# Nanobody substitutions against the immunity protein Imm1

Target, Imm1 from Burkholderiaceae (possibly one domain of the protein): MIEALKMQYFGGACEMHARQELEAALAQWSGVANDYWLSHGNAKFPALAVMANGPLATAHYFPDARHPGFISIGNVNGLDPEGTSTFFLTDTETTDVANYRVIPIEVAWEAAREFAECSRRPNCIEWIEL

Starting nanobody: QVQLVETGGGLVQAGGSLRLSCAASGNTSGIDILGWYRQAPGKQRELVAAITFIGFPVYADSVQGRFTISRDNAKNAVYLQMNSLTPEDTAVYFCNALRVSRTGYAGSSYYWGQGTQVTVSS

The predicted pose of the binder on its target:
């Protein structure tokens, strides 16, 4: 990682300076619903947001404060493409996300690893620009 | 179908404040962006502010720092707090909802409210 990676989540935040710290943080998180916001150094952007709920995630990439972002596109086996899945905006507030925007959590973490190495929009996810 | 109803418009003195509200009803699942546009007489409709379903706001340069957009997903509502108003803010303000299709903006659904008048006197 070129700069410290900052991660914000429900009830806390952490700062990581090495790949090993990132892997430990990802391994510690056992599928409890959360909303992870990642950025580098003291900058708020670019940012990668991962909304997680068990084995499911949806991801957003924000290149700067003036762009409404990019949102993930996926096709998770076993989800109805015309349906929705629930994610959390806060520890008590939920939102429904269209299933064609939902990805496996493992793909979201791969995007987090890619983002940790450089601030570009991760290539492992198919994105649609908002 | 999504129906949008704006409230909170009116007459206000320059330097004053107004708060607009927009309630969405109908098939509101999967709305990606809620926003406010405005149209002054003789001008084209322009974006004022937009907010994504995760709460990420975007503002036009002319209102940055003076206006604040927020949304309540449980109520399917979006709000625009307008401070430090000037006569140049006088316009009909329209609520807008956007559902982006799987294939992008082609096939996306746009929904508009009827509008609410905001008049800022000098």
């Amino acid at each position: 990682m070129i700069e410290a990676l900052k991660m914000q989540y429900f009830g806390g935040a952490c700062e990581m300076h090495a790949r090993q710290e990132l892997e430990a943080a990802l391994a510690q998180w056992s599928g409890v619903a959360n909303d992870y916001w990642l950025s580098h150094g003291n900058a708020k952007f670019p940012a990668l947001a991962v909304m997680a709920n068990g084995p499911l995630a949806t991801a957003h990439y924000f290149p700067d404060a003036r762009h409404p972002g990019f949102i993930s596109i996926g096709n998770v086996n076993g989800l109805d493409p015309e349906g929705t899945s629930t994610f959390f905006l806060t520890d008590t507030e939920t939102t429904d996300v269209a299933n064609y925007r939902v990805i496996p959590i493992e793909v979201a973490w791969e995007a987090a690893r890619e983002f940790a190495e450089c601030s570009r929009r991760p290539n492992c996810i198919e994105w649609i620009e908002l | 179908q999504v129906q949008l109803v704006e409230t909170g418009g009116g007459l206000v003195q320059a330097g004053g404040s107004l708060r607009l509200s927009c309630a969405a009803s109908g098939n509101t699942s999967g709305i990606d962006i809620l926003g406010w546009y405005r149209q002054a007489p003789g001008k084209q409709r322009e974006l004022v502010a937009a907010i994504t379903f995760i709460g990420f706001p975007v503002y036009a340069d002319s209102v940055q720092g003076r206006f604040t957009i927020s949304r309540d997903n449980a109520k399917n509502a979006v709000y625009l707090q307008m401070n430090s108003l000037t006569p140049e803010d006088t316009a009909v303000y329209f609520c807008n909802a956007l559902r982006v299709s799987r294939t992008g903006y082609a096939g996306s659904s746009y929904y508009w409210g009827q509008g609410t008048q905001v008049t800022v006197s000098s």

The site combines a largely nonpolar patch on the target's strands (Trp37, Met51, His60, Phe62, Ile71, Val97), loops carrying Arg66, Pro68, Glu82 and Glu93, helical Tyr100 and Arg101, and terminal Leu130. The nanobody's CDR2 covers the patch, while CDR1 and CDR3 lie near Arg101 and Leu130.

All structures and effects here come from modelling and, though plausible, remain untested. Numbering is sequential along each chain, not by an antibody scheme. Substitutions are always in the binder, and each variant is compared with the parent, the best design so far.

## 1. F56D and Y105G

Binder Phe56 in CDR2 rests against target Phe45, Phe62, Ala65 and Pro68. In CDR3, Tyr105 contacts target Leu130 and hydrogen-bonds to its backbone.

Predicted affinity falls sharply, and no reliable pose emerges. Putting a charge among nonpolar groups is probably costly, though the loss of the tyrosine may also count.

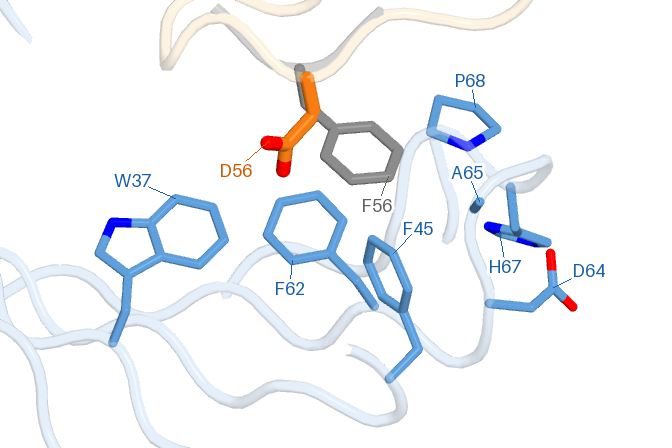
F56D laid onto the parent's pose near target Phe45, Phe62 and Pro68, with the old side chain gray, the new one orange and target residues blue. The close-ups each come from a single predicted structure, whose polar contacts are dashed; some don't hold up in repeat predictions, and the text doesn't count them.

## 2. S29A and R102V

Binder Ser29 in CDR1 grazes target Thr84. Arg102 in CDR3 lies against target Tyr100 and hydrogen-bonds to the Pro81 backbone.

This variant is predicted to bind better and becomes the parent. Ala29 has no lasting contact, and Val102 keeps only the Tyr100 packing. Binder Tyr105 leaves target Leu130, and binder Val100 loses a backbone hydrogen bond to target Tyr100. These contacts do not explain the gain.

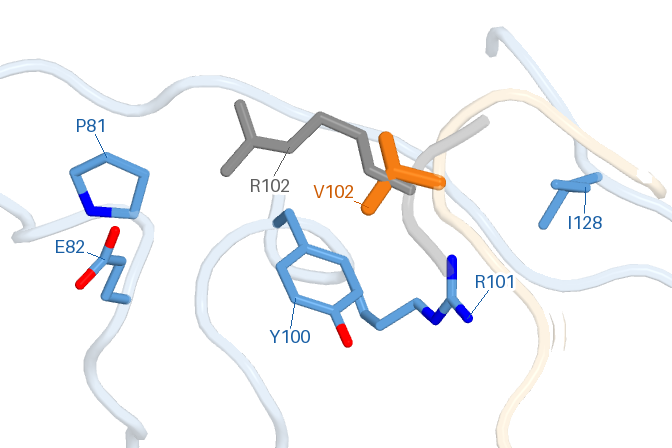
R102V near target Pro81, Glu82 and Tyr100.

## 3. I54L and F56Y

Binder Ile54 in CDR2 sits among target Trp37, Met51, His60 and Phe62, while Phe56 meets target Phe45, Phe62, Ala65 and Pro68.

The modelled interaction gets much weaker, with no dependable pose. Both changes are conservative, so the patch may be sensitive to shifted branching, an added hydroxyl, or both.

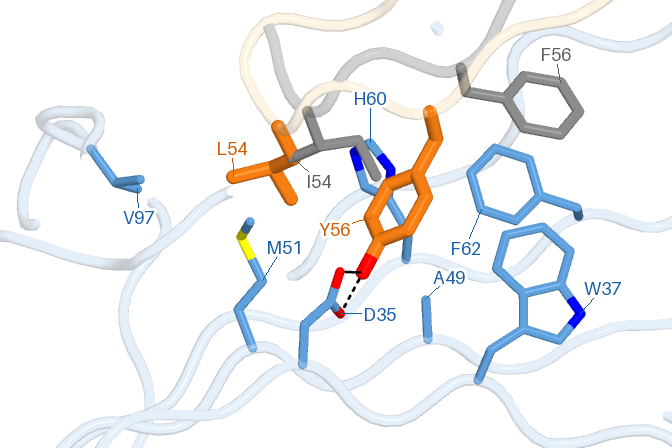
F56Y and I54L with target Trp37, Met51, His60 and Phe62.

## 4. S101G and Y105R

In CDR3, binder Ser101 only brushes target Ile128, and Tyr105 now has no steady partner.

Predicted binding is improved, and both substitutions carry forward. Gly101 still only brushes Ile128. Arg105 forms a salt bridge with target Glu82, hydrogen-bonds to the Pro81 backbone and lies against Tyr100. A long cation plausibly suits this acidic corner, although glycine's flexibility may contribute.

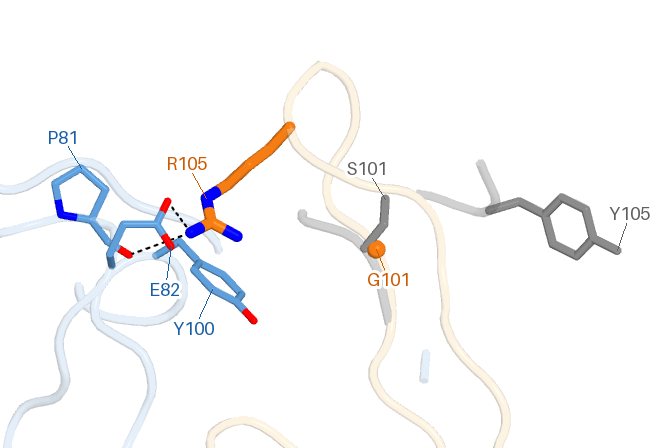
Y105R and S101G, with the old binder laid onto the new pose, near target Pro81, Glu82 and Tyr100.

## 5. V58I

Binder Val58 in CDR2 contacts target Arg66, His67 and Pro68.

The variant is a poorer predicted binder, so the parent stays. Ile58 keeps Arg66 and Pro68 but loses His67. The extra carbon may fit awkwardly with the loop as it lies in this parent.

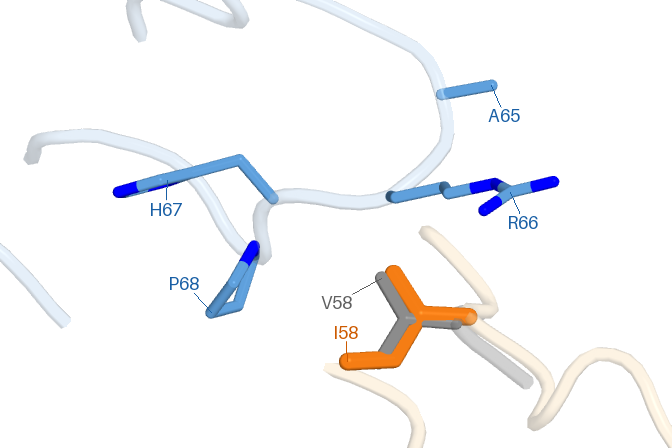
V58I beside target Arg66, His67 and Pro68.

## 6. V102R

Binder Val102 sits against target Ile73 and Tyr100.

Predicted affinity rises, making this the parent. The restored Arg102 contacts Tyr100, hydrogen-bonds to the Pro81 backbone and forms a salt bridge with Glu82, which it lacked at the start. These polar bonds apparently outweigh two lost contacts, binder Phe53 with target His60 and binder Asn73 with target Thr95. Since valine was part of the gain in variant 2, arginine's advantage may depend on its neighbours.

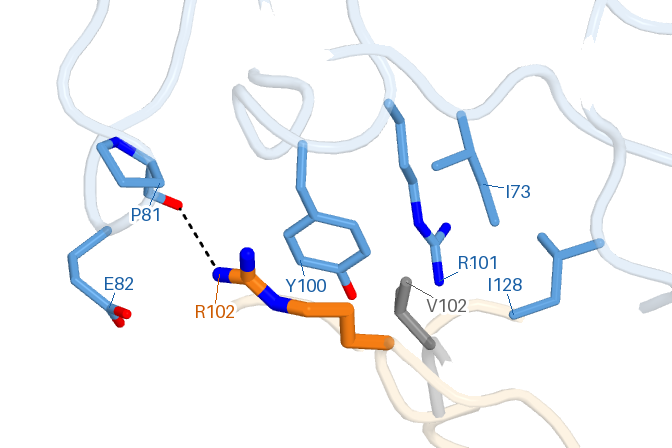
V102R among target Ile73, Pro81, Glu82 and Tyr100.

## 7. I54F and G101N

Binder Ile54 contacts target Trp37, Met51, His60, Phe62 and Leu89. Gly101 lightly touches target Tyr100 and Ile128.

The pair is predicted to bind far worse. Phe54 keeps His60 and Phe62 and reaches Leu130, but gives up Trp37, Met51 and Leu89, suggesting that the ring cannot settle where isoleucine does. Asn101 only skims Ile128, and binder Arg102 loses its bond to target Pro81, so CDR3 may share the cost.

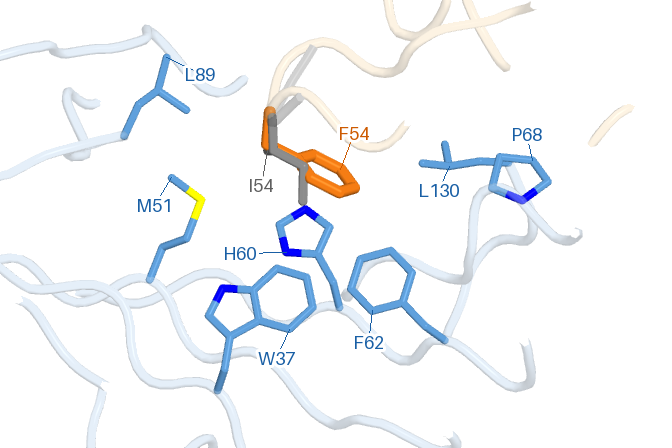
I54F with target Trp37, Met51, His60, Phe62, Leu89 and Leu130.

## 8. F53I and F56V

In CDR2, binder Phe53 covers target Ile71, Thr95 and Val97, and Phe56 covers Phe45, Phe62, Ala65 and Pro68.

Predicted binding is greatly reduced. Ile53 makes only glancing contacts, and Val56 meets Trp37 and Phe62 while losing its other partners. Smaller branched side chains probably cannot fill the space the rings occupy.

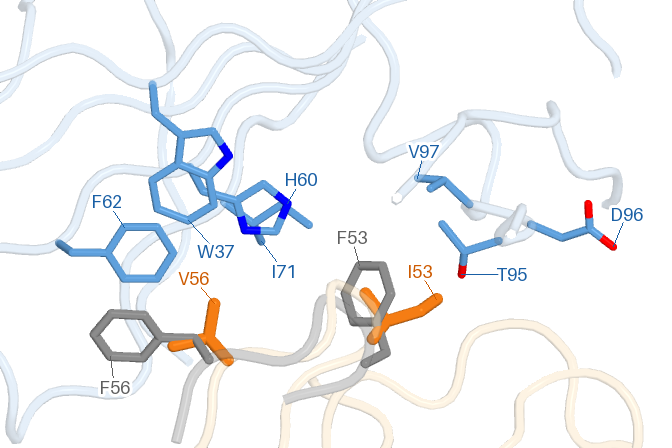
F56V and F53I near target Trp37, Phe62, Ile71, Thr95 and Val97.

## 9. G55R and V58I

Binder Gly55 in CDR2 has no stable target contact, and Val58 touches target Arg66 and His67.

The modelled interaction gets stronger, and this variant becomes the parent. Arg55 forms a salt bridge with target Glu93, and Ile58 spans Arg66, His67 and Pro68. V58I alone was unfavorable in an earlier parent, which points toward the new charge pair, but isoleucine may also fit better here.

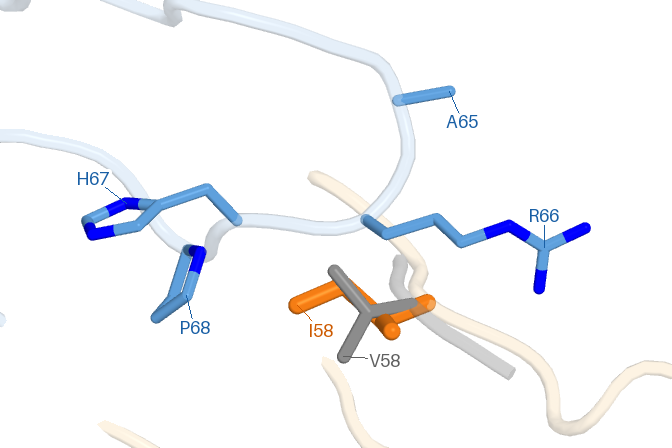
V58I against target Arg66, His67 and Pro68.

## 10. D32Q and V100W

Binder Asp32 in CDR1 forms a salt bridge with target Arg101, and Val100 in CDR3 hydrogen-bonds to the same residue through the backbone. Both contact target Leu130.

Predicted affinity drops steeply, and the model finds no convincing pose. Glutamine removes the complementary charge and tryptophan may crowd the site; either could be responsible.

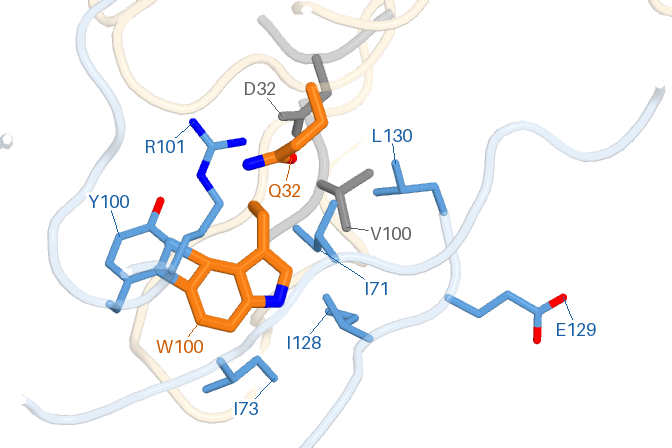
V100W and D32Q near target Tyr100, Arg101, Ile128 and Leu130.

## 11. R55G and R105Y

Binder Arg55 pairs with target Glu93, while Arg105 by now only grazes target Glu129.

This double reversion is a much poorer predicted binder. Gly55 has no steady partner, and Tyr105 just brushes target Leu130. Losing the Glu93 salt bridge is the likelier cause, though it is not tested alone.

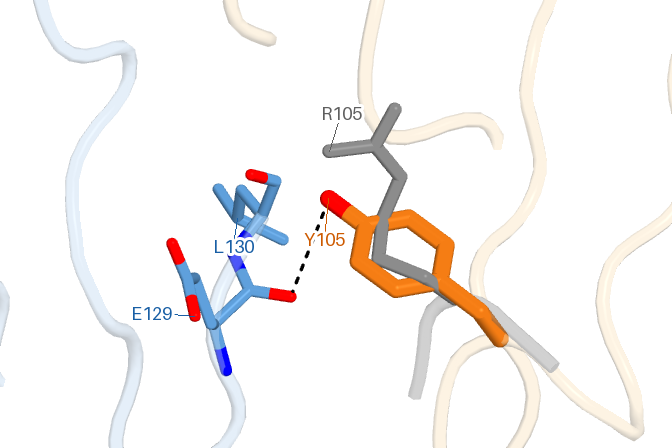
R105Y beside target Glu129 and Leu130.

## 12. T52L and R102K

Binder Thr52 in CDR2 touches target Pro68. Arg102 engages target Glu82, Tyr100 and the Pro81 backbone.

The modelled interaction gets far weaker. Leu52 retains Pro68, and Lys102 keeps Glu82 and Tyr100 but loses the backbone bond. Binder Ile33 leaves target Pro68, and Arg55 gains target Asp35 and Met51. Leucine may displace the neighbouring loops, while lysine lacks arginine's broad hydrogen-bonding head.

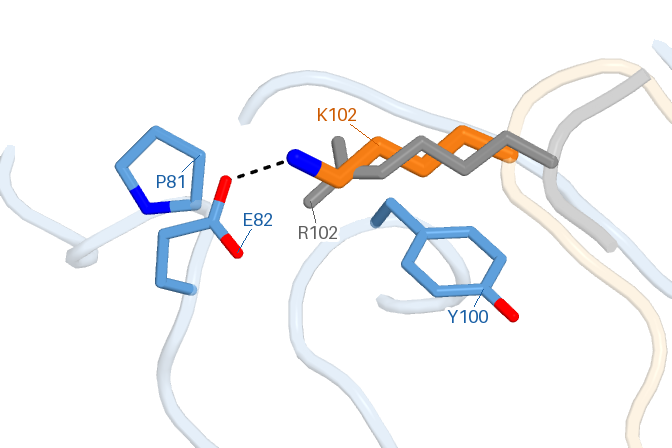
R102K near target Pro81, Glu82 and Tyr100.

## 13. T52I and F53Y

Binder Thr52 contacts target Pro68, and Phe53 lies over target Ile71, Thr95 and Val97.

Predicted binding is strongly reduced. Ile52 keeps Pro68, but Tyr53 moves to Met51, His60 and Leu89, and binder Ile54 loses target Trp37, Met51 and His60. Either substitution could be pushing CDR2 out of register with the patch.

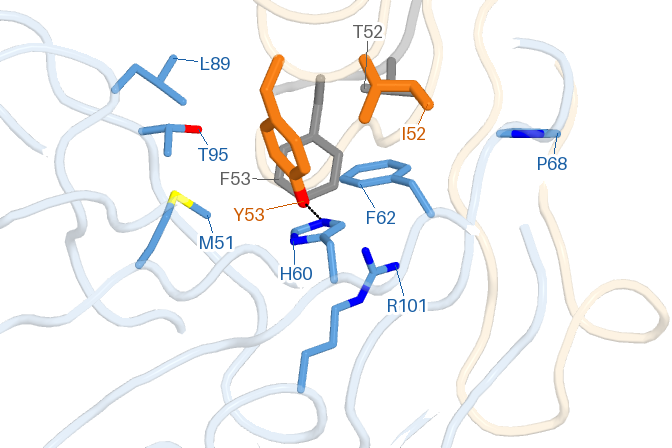
F53Y and T52I with target Met51, His60, Pro68 and Leu89.

## 14. P57L and G104I

Binder Pro57 in CDR2 skims target Ala65, and Gly104 in CDR3 skims target Ile128.

The variant is predicted to bind worse. Neither new side chain gains real contact, while binder Phe53 loses target Val97 and binder Ile54 loses target Trp37. Proline and glycine may serve mainly to shape their loops.

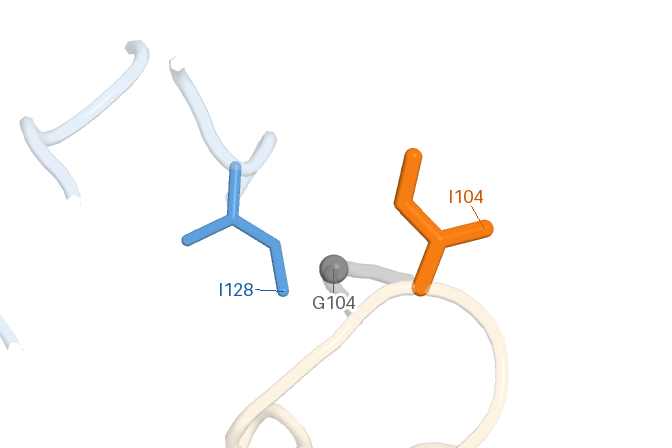
G104I beside target Ile128, with the old binder laid onto the new pose.

## 15. T52P and R102K

Binder Thr52 rests on target Pro68, and Arg102 meets target Pro81, Glu82 and Tyr100.

Predicted affinity falls a long way. Pro52 keeps Pro68, and Lys102 again misses the Pro81 backbone. Binder Phe53 loses target Ile71 and Val97, and binder Ile54 loses target Trp37. Proline may distort CDR2, but its effect cannot be separated from lysine's.

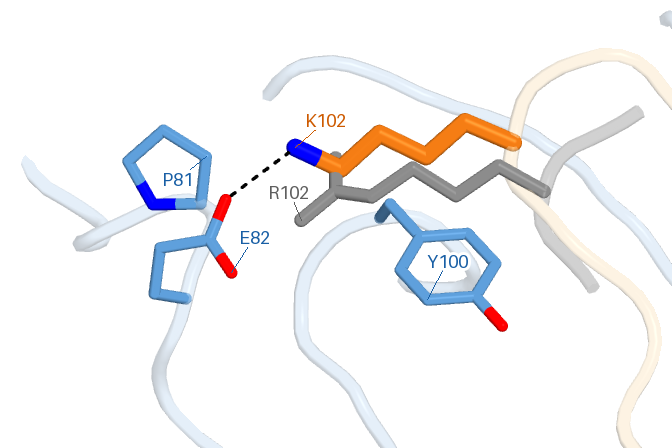
R102K with target Pro81, Glu82 and Tyr100.

## The best design

Variant 9 is best overall, carrying S29A, G55R, V58I, S101G and Y105R. It is predicted to bind far better than the starting nanobody, with a confidently modelled interface.

Final sequence: QVQLVETGGGLVQAGGSLRLSCAASGNTAGIDILGWYRQAPGKQRELVAAITFIRFPIYADSVQGRFTISRDNAKNAVYLQMNSLTPEDTAVYFCNALRVGRTGRAGSSYYWGQGTQVTVSS

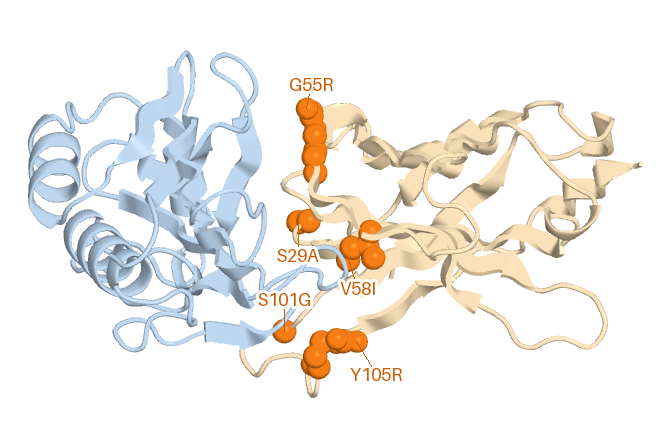
The final complex, with the target pale blue, the binder pale orange and side chains that differ from the start as orange spheres.

## What Imm1 wants from a binder

The predictions favor a closely fitted nonpolar CDR2: Phe53 over target Ile71 and Val97, Ile54 among Trp37, Met51 and Phe62, and Phe56 against Phe45, Phe62 and Pro68. Small Thr52 and a branched residue at binder position 58 flank target Pro68, while binder Ile33 and Val100 meet target Leu130.

Around this core they favor complementary charges: binder Asp32 with target Arg101, framework Asp61 with target Arg66, Arg55 with target Glu93, and Arg102 with target Glu82. Arg102 also reaches the target's Pro81 backbone, which lysine misses.

They argue against reshaping binder positions 52, 53, 54 and 56 or adding polarity to the core, removing these charge pairs, adding bulk at position 100, and replacing Pro57 and Gly104. Those warnings come from paired substitutions, so the cost of any one change remains uncertain.